# A minibinder interface with ribosomal protein bS18 N-acetyltransferase

## The starting complex

The target was the [ribosomal protein bS18]-alanine N-acetyltransferase from Gammaproteobacteria, and the binder was an 80-residue helical protein.

Target sequence: MPIEDECHSHPWSEKTFRSCIGGRYFGKKLSEKLNEPDNIVGFYIGEYVIDEATLMDICVKPSNQGQGLGKKLLAQFINQAKVQGAVKIWLEVRAKNITAQMLYMNVGFIETGRRTGYYPSASGFGYEDAIVMCLSL

Starting binder: SIYEEAADAIRAARDVALANPDDDDAYEGFQQAINDFPDRNDGLGEEPSDEELELQQNVMQAYLEGLEQVSEAREEARRR

Predicted starting complex, target first:
Amino acid sequence: MPIEDECHSHPWSEKTFRSCIGGRYFGKKLSEKLNEPDNIVGFYIGEYVIDEATLMDICVKPSNQGQGLGKKLLAQFINQAKVQGAVKIWLEVRAKNITAQMLYMNVGFIETGRRTGYYPSASGFGYEDAIVMCLSL
Amino acid sequence: SIYEEAADAIRAARDVALANPDDDDAYEGFQQAINDFPDRNDGLGEEPSDEELELQQNVMQAYLEGLEQVSEAREEARRR
């Protein structure tokens, strides 16, 4: 499921973020200023099952990109997964999302598989592969 | 472009590390060049244009080729 499309298609609101959290799902938001909790500039959503975590979604508002916030959110997700006892973290990323793949490789994720034609293309024509990556903790 | 500059910086740092495989400072410089690109771009933008994708792929190629080459050179140097 392309969670990234959900971030781009919906307002960045507290209600939308909260609707994704519960049960086996956990997450964290970033606000631009300490006293503006409703002004979300980025967030992550993770899933924790048994002893493995999955990064379900990670987003930074386009206007706030280029400031290292994606790496900050990713580090926070990884740290939380470690606190919960995860021994492996999984994620899936579009094959054309080179910048995200490099971000994940820099923190230790490696490609373990590829799902051919998994995502609908953003252009609406054809499909795009998903790259499956794993970080051993 | 920032992508071309990133690829050039990675390749330049790779060349220094390959010339000095026992030098930990050269290796640190190469790691810094690799790490700088994702930090500046967050890795979370919308789908790139075809031209932007090609430039990003060049950065990835420099990253992967450099990492493999530098790692192999350092392992070989440690065996000597």

All structures and binding changes were computed, and none was measured.

The binder's second and third helices lay against the target helix spanning Ile98 to Asn106. Binder Phe37, Pro38, Val59, Met60 and Tyr63 gathered around target Met102, while binder Asp39 formed a salt bridge with target Lys71. In the connecting loop, binder Asp42 hydrogen-bonded to the target backbone between Gly66 and Gly70, and binder Leu44 reached target Ile58 and Val60.

Each step was compared with the parent, meaning the best design up to that point. Substitutions always refer to the binder.

## The connecting loop and second helix

In step 1, P48Y replaced a loop proline that grazed target Lys96. Carrying P48Y, the complex was predicted to be less stable than the parent, which was retained. No reliable pose emerged, so the contacts offered no explanation, although proline may have helped shape the loop.

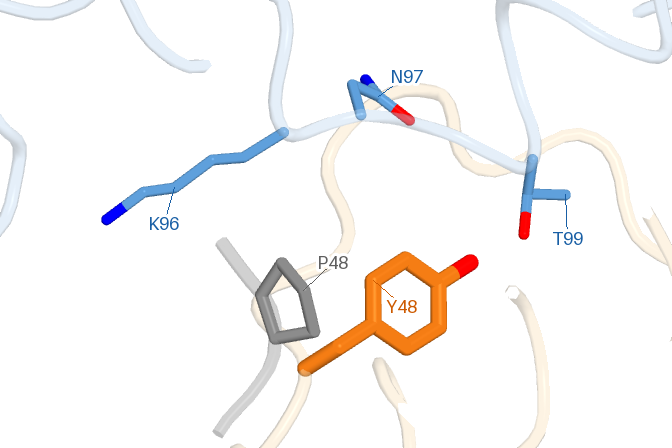
P48Y near target Lys96, Asn97 and Thr99, with the old side chain gray, the new one orange and target residues blue. These views use one predicted model apiece and draw its polar contacts as dashes; a bond that most other predictions lack is treated as absent in the text.

Step 2 introduced F37Y in the second helix, where phenylalanine rested on target Met102. The substitution greatly strengthened the predicted interaction and was carried forward. Tyr37 packed against target Ile98, Thr99 and Met102 and hydrogen-bonded to the side chain and backbone of Thr99. The added hydroxyl probably supplied a polar anchor while preserving aromatic packing. Neighboring binder Pro38 lost its hold on target Met102 and Leu103.

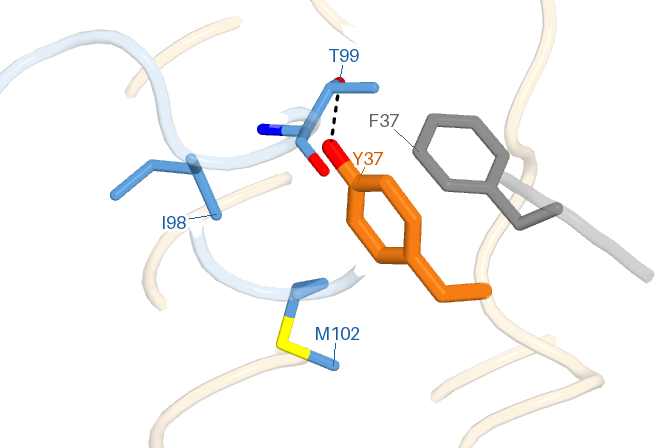
F37Y beside target Ile98, Thr99 and Met102.

Step 3 made P38L, at a proline that now only brushed target Thr99. The binder bearing P38L outperformed the parent in the prediction and became the new parent. Leu38 lay against target Met102, Leu103 and Asn106, and binder Asn35 gained a hydrogen bond to target Lys71, although binder Ile34 drew away from the target. Leucine probably covered this largely nonpolar patch better, and it also suits a helix better than proline does.

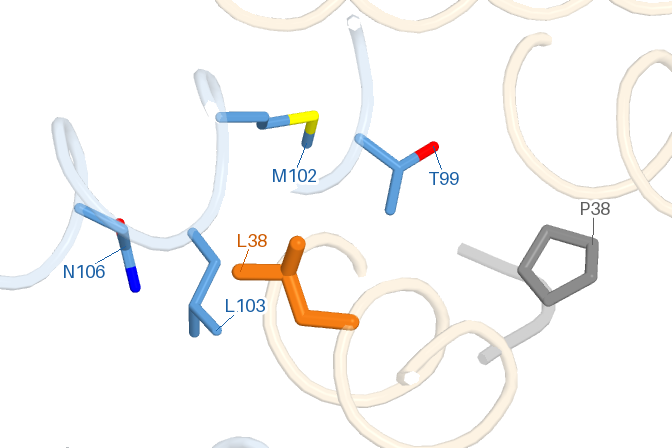
P38L with target Thr99, Met102, Leu103 and Asn106, the old binder superposed on the new pose.

## The third helix and its surroundings

Step 4 tested L64Y at a third-helix leucine in slight contact with target Met105. This amounted to a large loss for predicted binding and was not kept. Tyr64 did pack on Met105, but binder Tyr37, Met60 and Tyr63 lost packing against target Met102, Gln101 and Met105, respectively. The bulky ring may have displaced its neighbors.

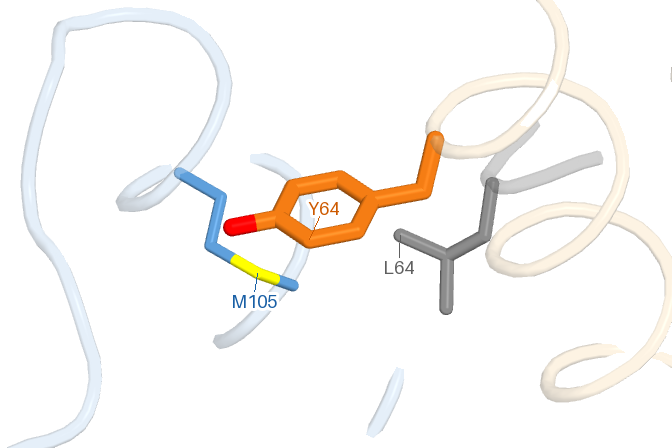
L64Y next to target Met105.

Step 5 applied P48Y to the parent containing Tyr37 and Leu38, where Pro48 still grazed target Lys96. The variant was predicted to bind about as tightly as the parent, which stayed in place. Tyr48 found no lasting partner, though binder Leu44 gained a backbone hydrogen bond to target Gln65. The contrast with step 1 suggested that a better-anchored binder could tolerate this substitution without profiting from it.

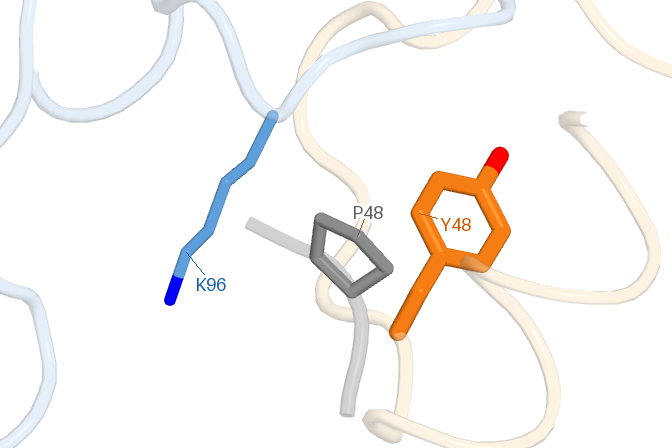
P48Y near target Lys96.

In step 6, Y63K replaced a third-helix tyrosine that covered target Met102, Met105 and Asn106 and hydrogen-bonded to the Asn106 backbone. With Y63K, the modelled complex appeared far less stable, and the parent was retained. Lys63 kept only the Met102 contact. A narrow, charged side chain was probably a poor replacement for a ring spread across the methionines.

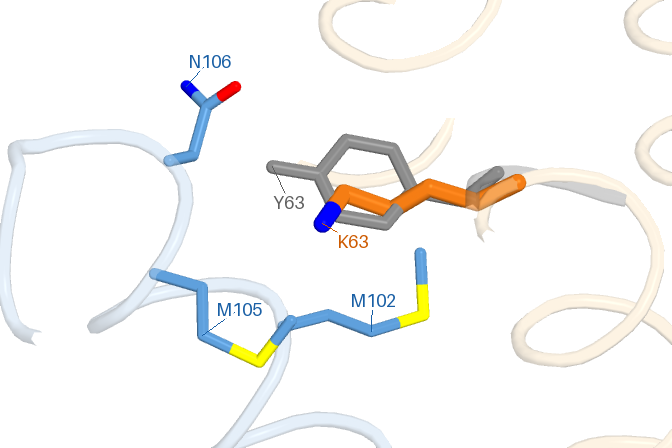
Y63K facing target Met102, Met105 and Asn106.

Step 7 introduced M60D one helical turn away, where methionine lay across target Ile98, Gln101, Met102 and Met105. The substitution severely weakened the predicted interaction and was discarded. The variant could not be placed reliably on the target. Aspartate would plausibly shorten the side chain's reach and bury a charge on a mostly hydrophobic surface.

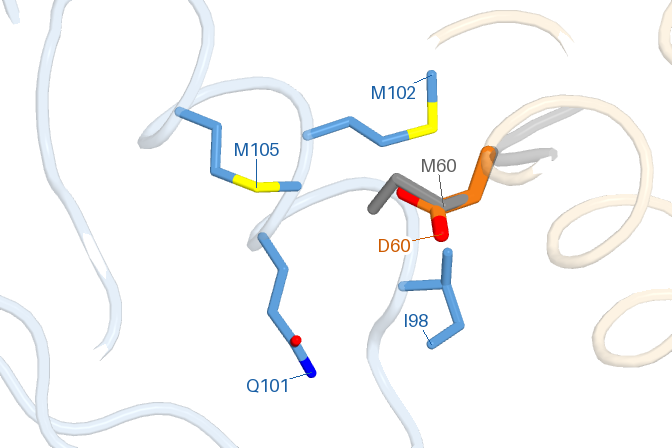
M60D with target Ile98, Gln101, Met102 and Met105.

## Around the target's Met102

Step 8 made I10Q in the first helix, at an isoleucine with only marginal contact to target Met102. The binder bearing I10Q fell far short of the parent in the model and was dropped. Gln10 made no persistent target contact, while binder Tyr63 lost its packing on target Met102 and Met105, and binder Met60 left target Gln101. The effect was probably indirect, with isoleucine supporting the arrangement of the binder's helices.

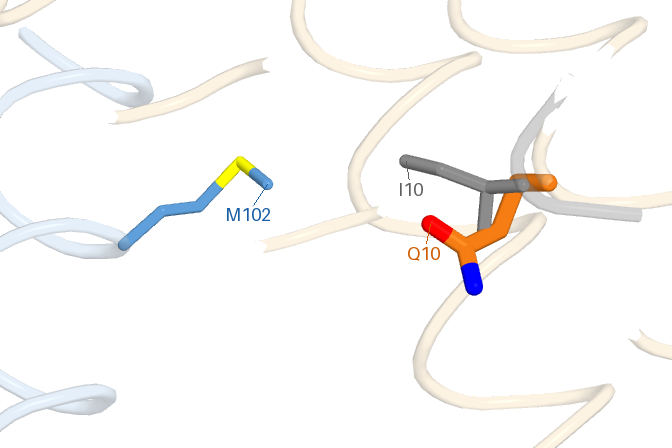
I10Q near target Met102.

Step 9 combined I34L and D39S in the second helix. Ile34 skimmed target Met102 and Asn106, while Asp39 had a salt bridge to target Lys71 and a backbone hydrogen bond to target Gly68. The pair was a large predicted loss for binding and was not adopted. Leu34 packed on Met102 and Asn106, but binder Tyr63 lost its packing on the target methionines. Ser39 kept the backbone bond without the salt bridge. Either crowding or the missing charge could have been responsible.

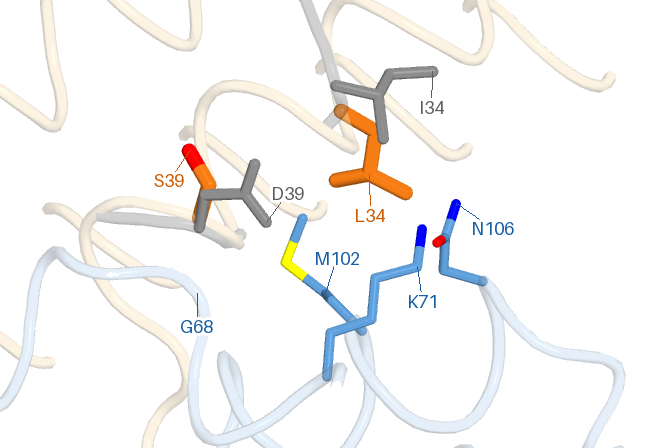
I34L and D39S with target Gly68, Lys71, Met102 and Asn106.

Step 10 paired G43S, at a loop glycine without a steady partner, with M60K, at the methionine spanning target Ile98 to Met105. The variant was predicted to bind less tightly than the parent and was set aside. Ser43 only brushed target Gln65 and Asn97. Lys60 retained packing on target Ile98, Met102 and Met105 and hydrogen-bonded to Gln101. Its long carbon chain may have partly mimicked methionine, but the cost of its charge could not be separated from that of losing glycine.

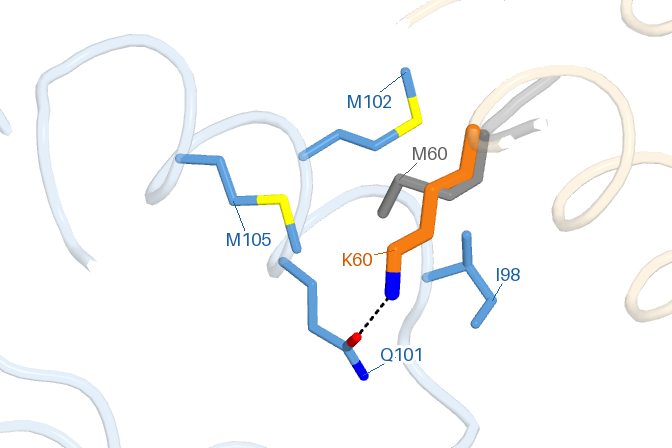
M60K against target Ile98, Gln101, Met102 and Met105.

Step 11 changed the same methionine alone, through M60Q. Carrying M60Q, the computed complex was less stable than the parent, which was kept. Gln60 packed on target Ile98 and Met102 but no longer on Gln101 or Met105. Since glutamine is close to methionine in length, this patch appeared to favor nonpolar character as well as reach.

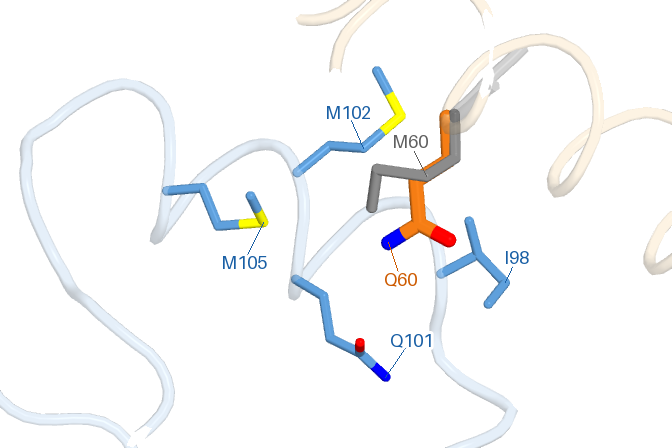
M60Q against target Ile98, Gln101, Met102 and Met105.

## The connecting loop and its flanking helices

In step 12, R40Q replaced an arginine at the end of the second helix that lightly touched target Gly66. The substitution left the predicted interaction essentially unchanged and was not carried forward. Gln40 hydrogen-bonded to the Gly66 backbone, a bond that may have been worth little more than the bonds to water it replaced.

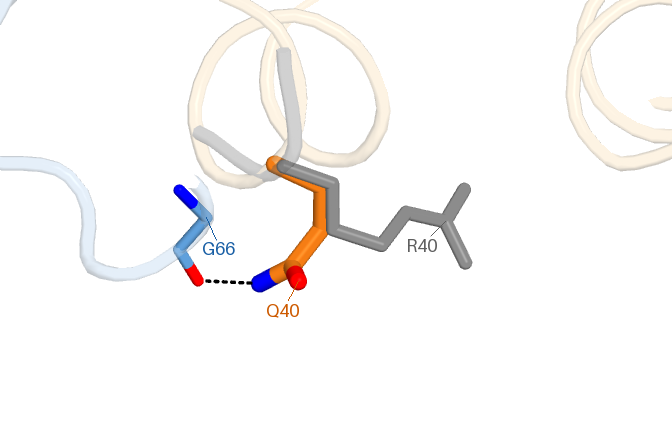
R40Q beside target Gly66.

Step 13 combined I34T and D42Y. Ile34 grazed target Met102 and Asn106, and Asp42 sat against target Gly70, hydrogen-bonding to its backbone. The doubly substituted binder was predicted to perform far worse than the parent and was discarded. Thr34 remained peripheral. Tyr42 packed on target Gly70 and Leu103 without the hydrogen bond, and the salt bridge from binder Asp39 to target Lys71 disappeared. A small carboxylate may suit the backbone at the start of this target helix better than a ring, although I34T could also have contributed.

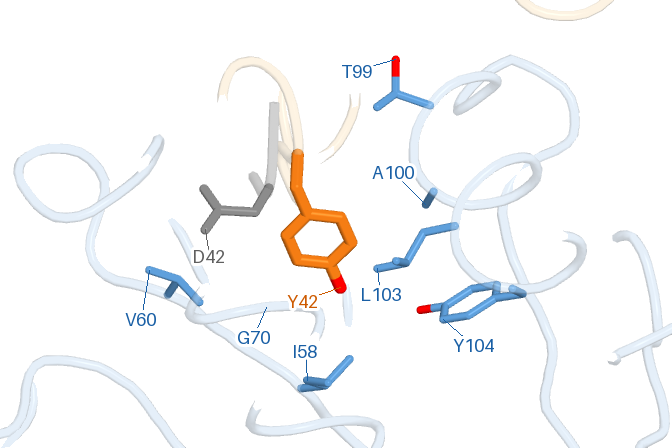
D42Y among target Ile58, Val60, Gly70, Thr99, Ala100, Leu103 and Tyr104.

Step 14 introduced G45N and L53M. Gly45, in the loop, had no stable target contact, and Leu53, in the third helix, rested on target Lys96. Together they were a gain for predicted binding, and both entered the parent. Asn45 packed on target Cys7 and hydrogen-bonded to the backbone of strand residue Ile58, while Met53 reached target Ile98 as well as Lys96. Binder Glu46 also gained a backbone hydrogen bond to target Asn97, and binder Glu47 met target Arg94. The loop seemed better seated, but neither substitution could be credited alone.

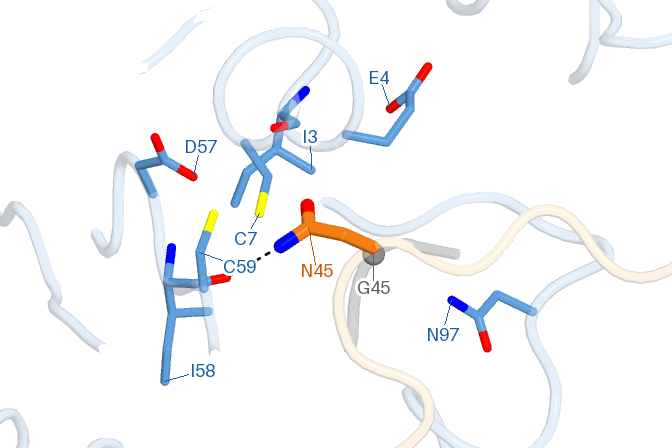
G45N near target Glu4, Cys7, Asp57, Ile58, Cys59 and Asn97.

Step 15 paired L44D with M60I. Leu44 nestled among target Ile58, Gly70, Leu103 and Tyr104, while Met60 still covered target Ile98, Gln101, Met102 and Met105. The variant was expected to bind less tightly than the parent and was not kept. Asp44 only grazed target Asn97, and the loop lost its backbone bonds to that residue while gaining bonds around target Gly66 to Gly68. Ile60 kept its packing except on Gln101. Emptying the leucine's hydrophobic pocket was a plausible cause, though the effects were not separated.

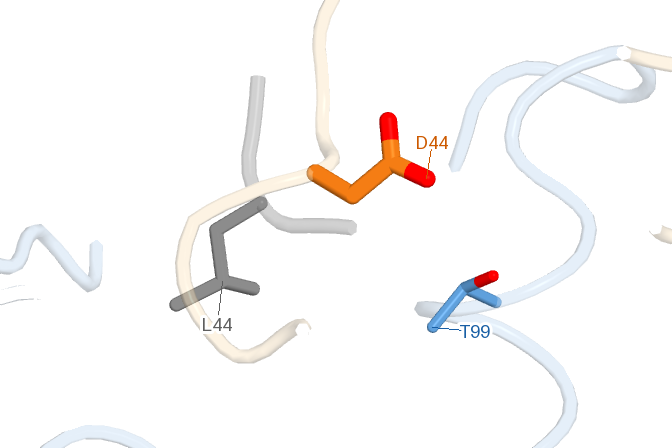
L44D with target Thr99, the old binder superposed on the new pose.

Step 16 combined E46A and Q57R. Glu46 bonded to target Asn97 through its own backbone, and Gln57 leaned on target Ile98. With both substitutions, the modelled complex appeared about as stable as the parent, which was retained. Ala46 and Arg57 preserved those contacts, presumably because the first needed no particular side chain and the second needed only an aliphatic stem.

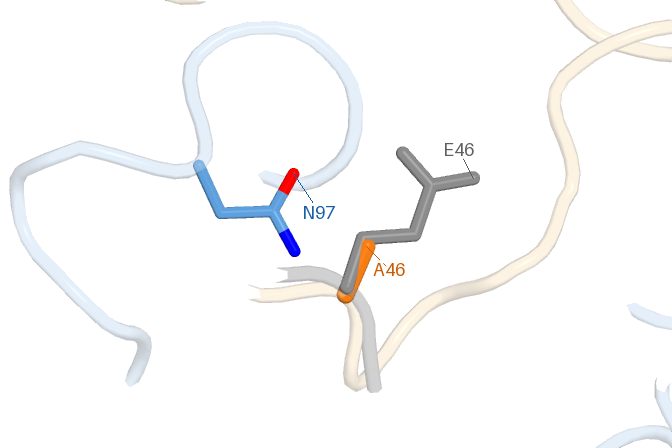
E46A beside target Asn97.

In step 17, Y37D and R40V replaced the tyrosine engaging target Thr99 and Met102 and the arginine skimming target Gly66. The pair sharply weakened the predicted interaction and was dropped. No dependable pose was obtained. Given steps 2 and 12, loss of the aromatic anchor was the likelier cause, but valine's low helix propensity might also have mattered.

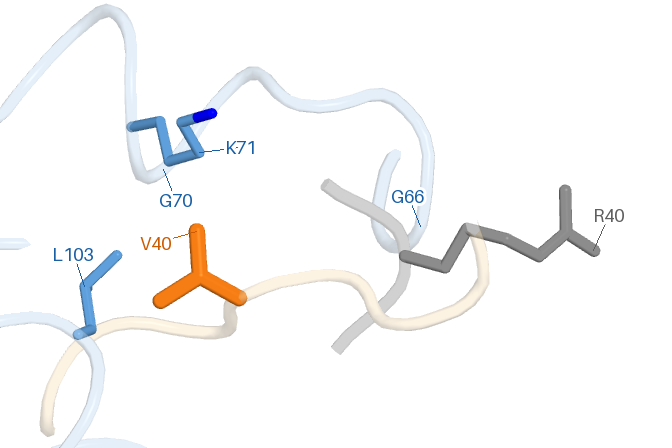
R40V with target Gly66, Gly70, Lys71 and Leu103, the variant superposed on the parent's pose.

Step 18 made N45Y, at the asparagine that touched target Cys7 and bonded to the target Ile58 backbone. The binder bearing N45Y underperformed the parent in the prediction and was set aside. Tyr45 packed on target Gln65 instead, and the bond from binder Glu46 to target Asn97 was lost. The ring was probably too large to sit where the amide had.

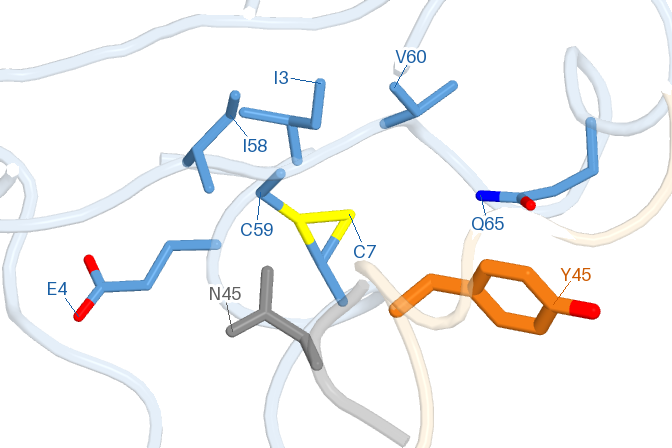
N45Y near target Glu4, Cys7, Ile58, Cys59, Val60 and Gln65.

Step 19 paired N45D, at that same asparagine, with Q56N. Gln56, in the third helix, packed on target Ile98 and hydrogen-bonded to Thr99 and to the backbone of both residues. The combination was a large loss for predicted binding, and the parent stood. With no trustworthy pose, the cause remained uncertain. Aspartate lacks asparagine's hydrogen-bond donor and would lie near acidic target Glu4 and Asp57, while the shorter Asn56 might not reach its partners.

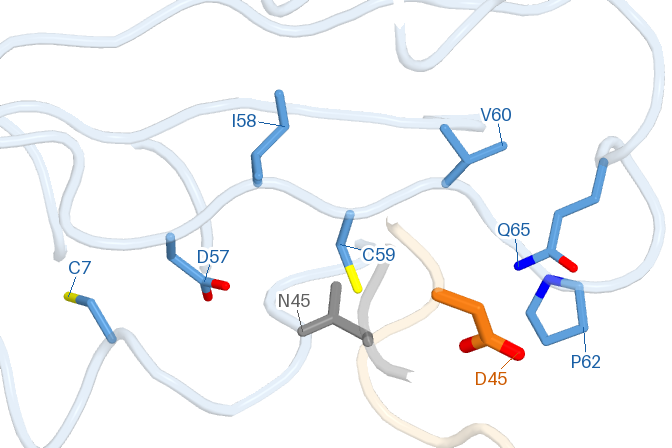
N45D near target Cys7, Asp57, Ile58, Cys59, Val60 and Gln65.

## The resulting interface

The best design came from step 14 and carried F37Y, P38L, G45N and L53M. Its interface was modelled with confidence, and its predicted binding was far better than that of the starting design.

Final binder: SIYEEAADAIRAARDVALANPDDDDAYEGFQQAINDYLDRNDGLNEEPSDEEMELQQNVMQAYLEGLEQVSEAREEARRR

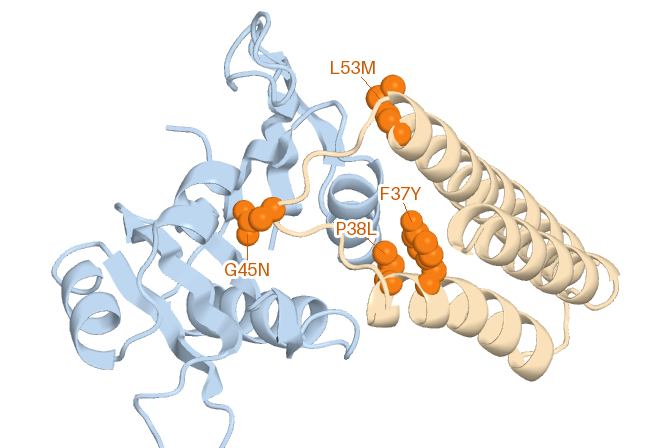
The whole final complex, with the target pale blue, the binder pale orange and side chains differing from the start as orange spheres.

The predictions favored hydrophobic coverage of the target's Ile98 to Asn106 helix, especially Met102 and Met105. On the binder, this meant tyrosine at 37 with a hydrogen bond to target Thr99, leucine at 38, methionine at 60 and tyrosine at 63. Asparagine at 45 was preferred to tyrosine beside the target's Ile58 strand. Evidence from paired substitutions, and so less certain, supported aspartate at 39 opposite target Lys71, aspartate at 42, pocket-filling leucine at 44, methionine at 53 and a glutamine at 56 long enough to reach target Thr99. Binder positions 40, 46 and 57 tolerated some change.

The predictions disfavored charged or amide side chains on the methionine patch, a bulky ring at binder position 64 and a polar replacement for binder Ile10. A new contact was of little use when it came at the expense of the packing around it.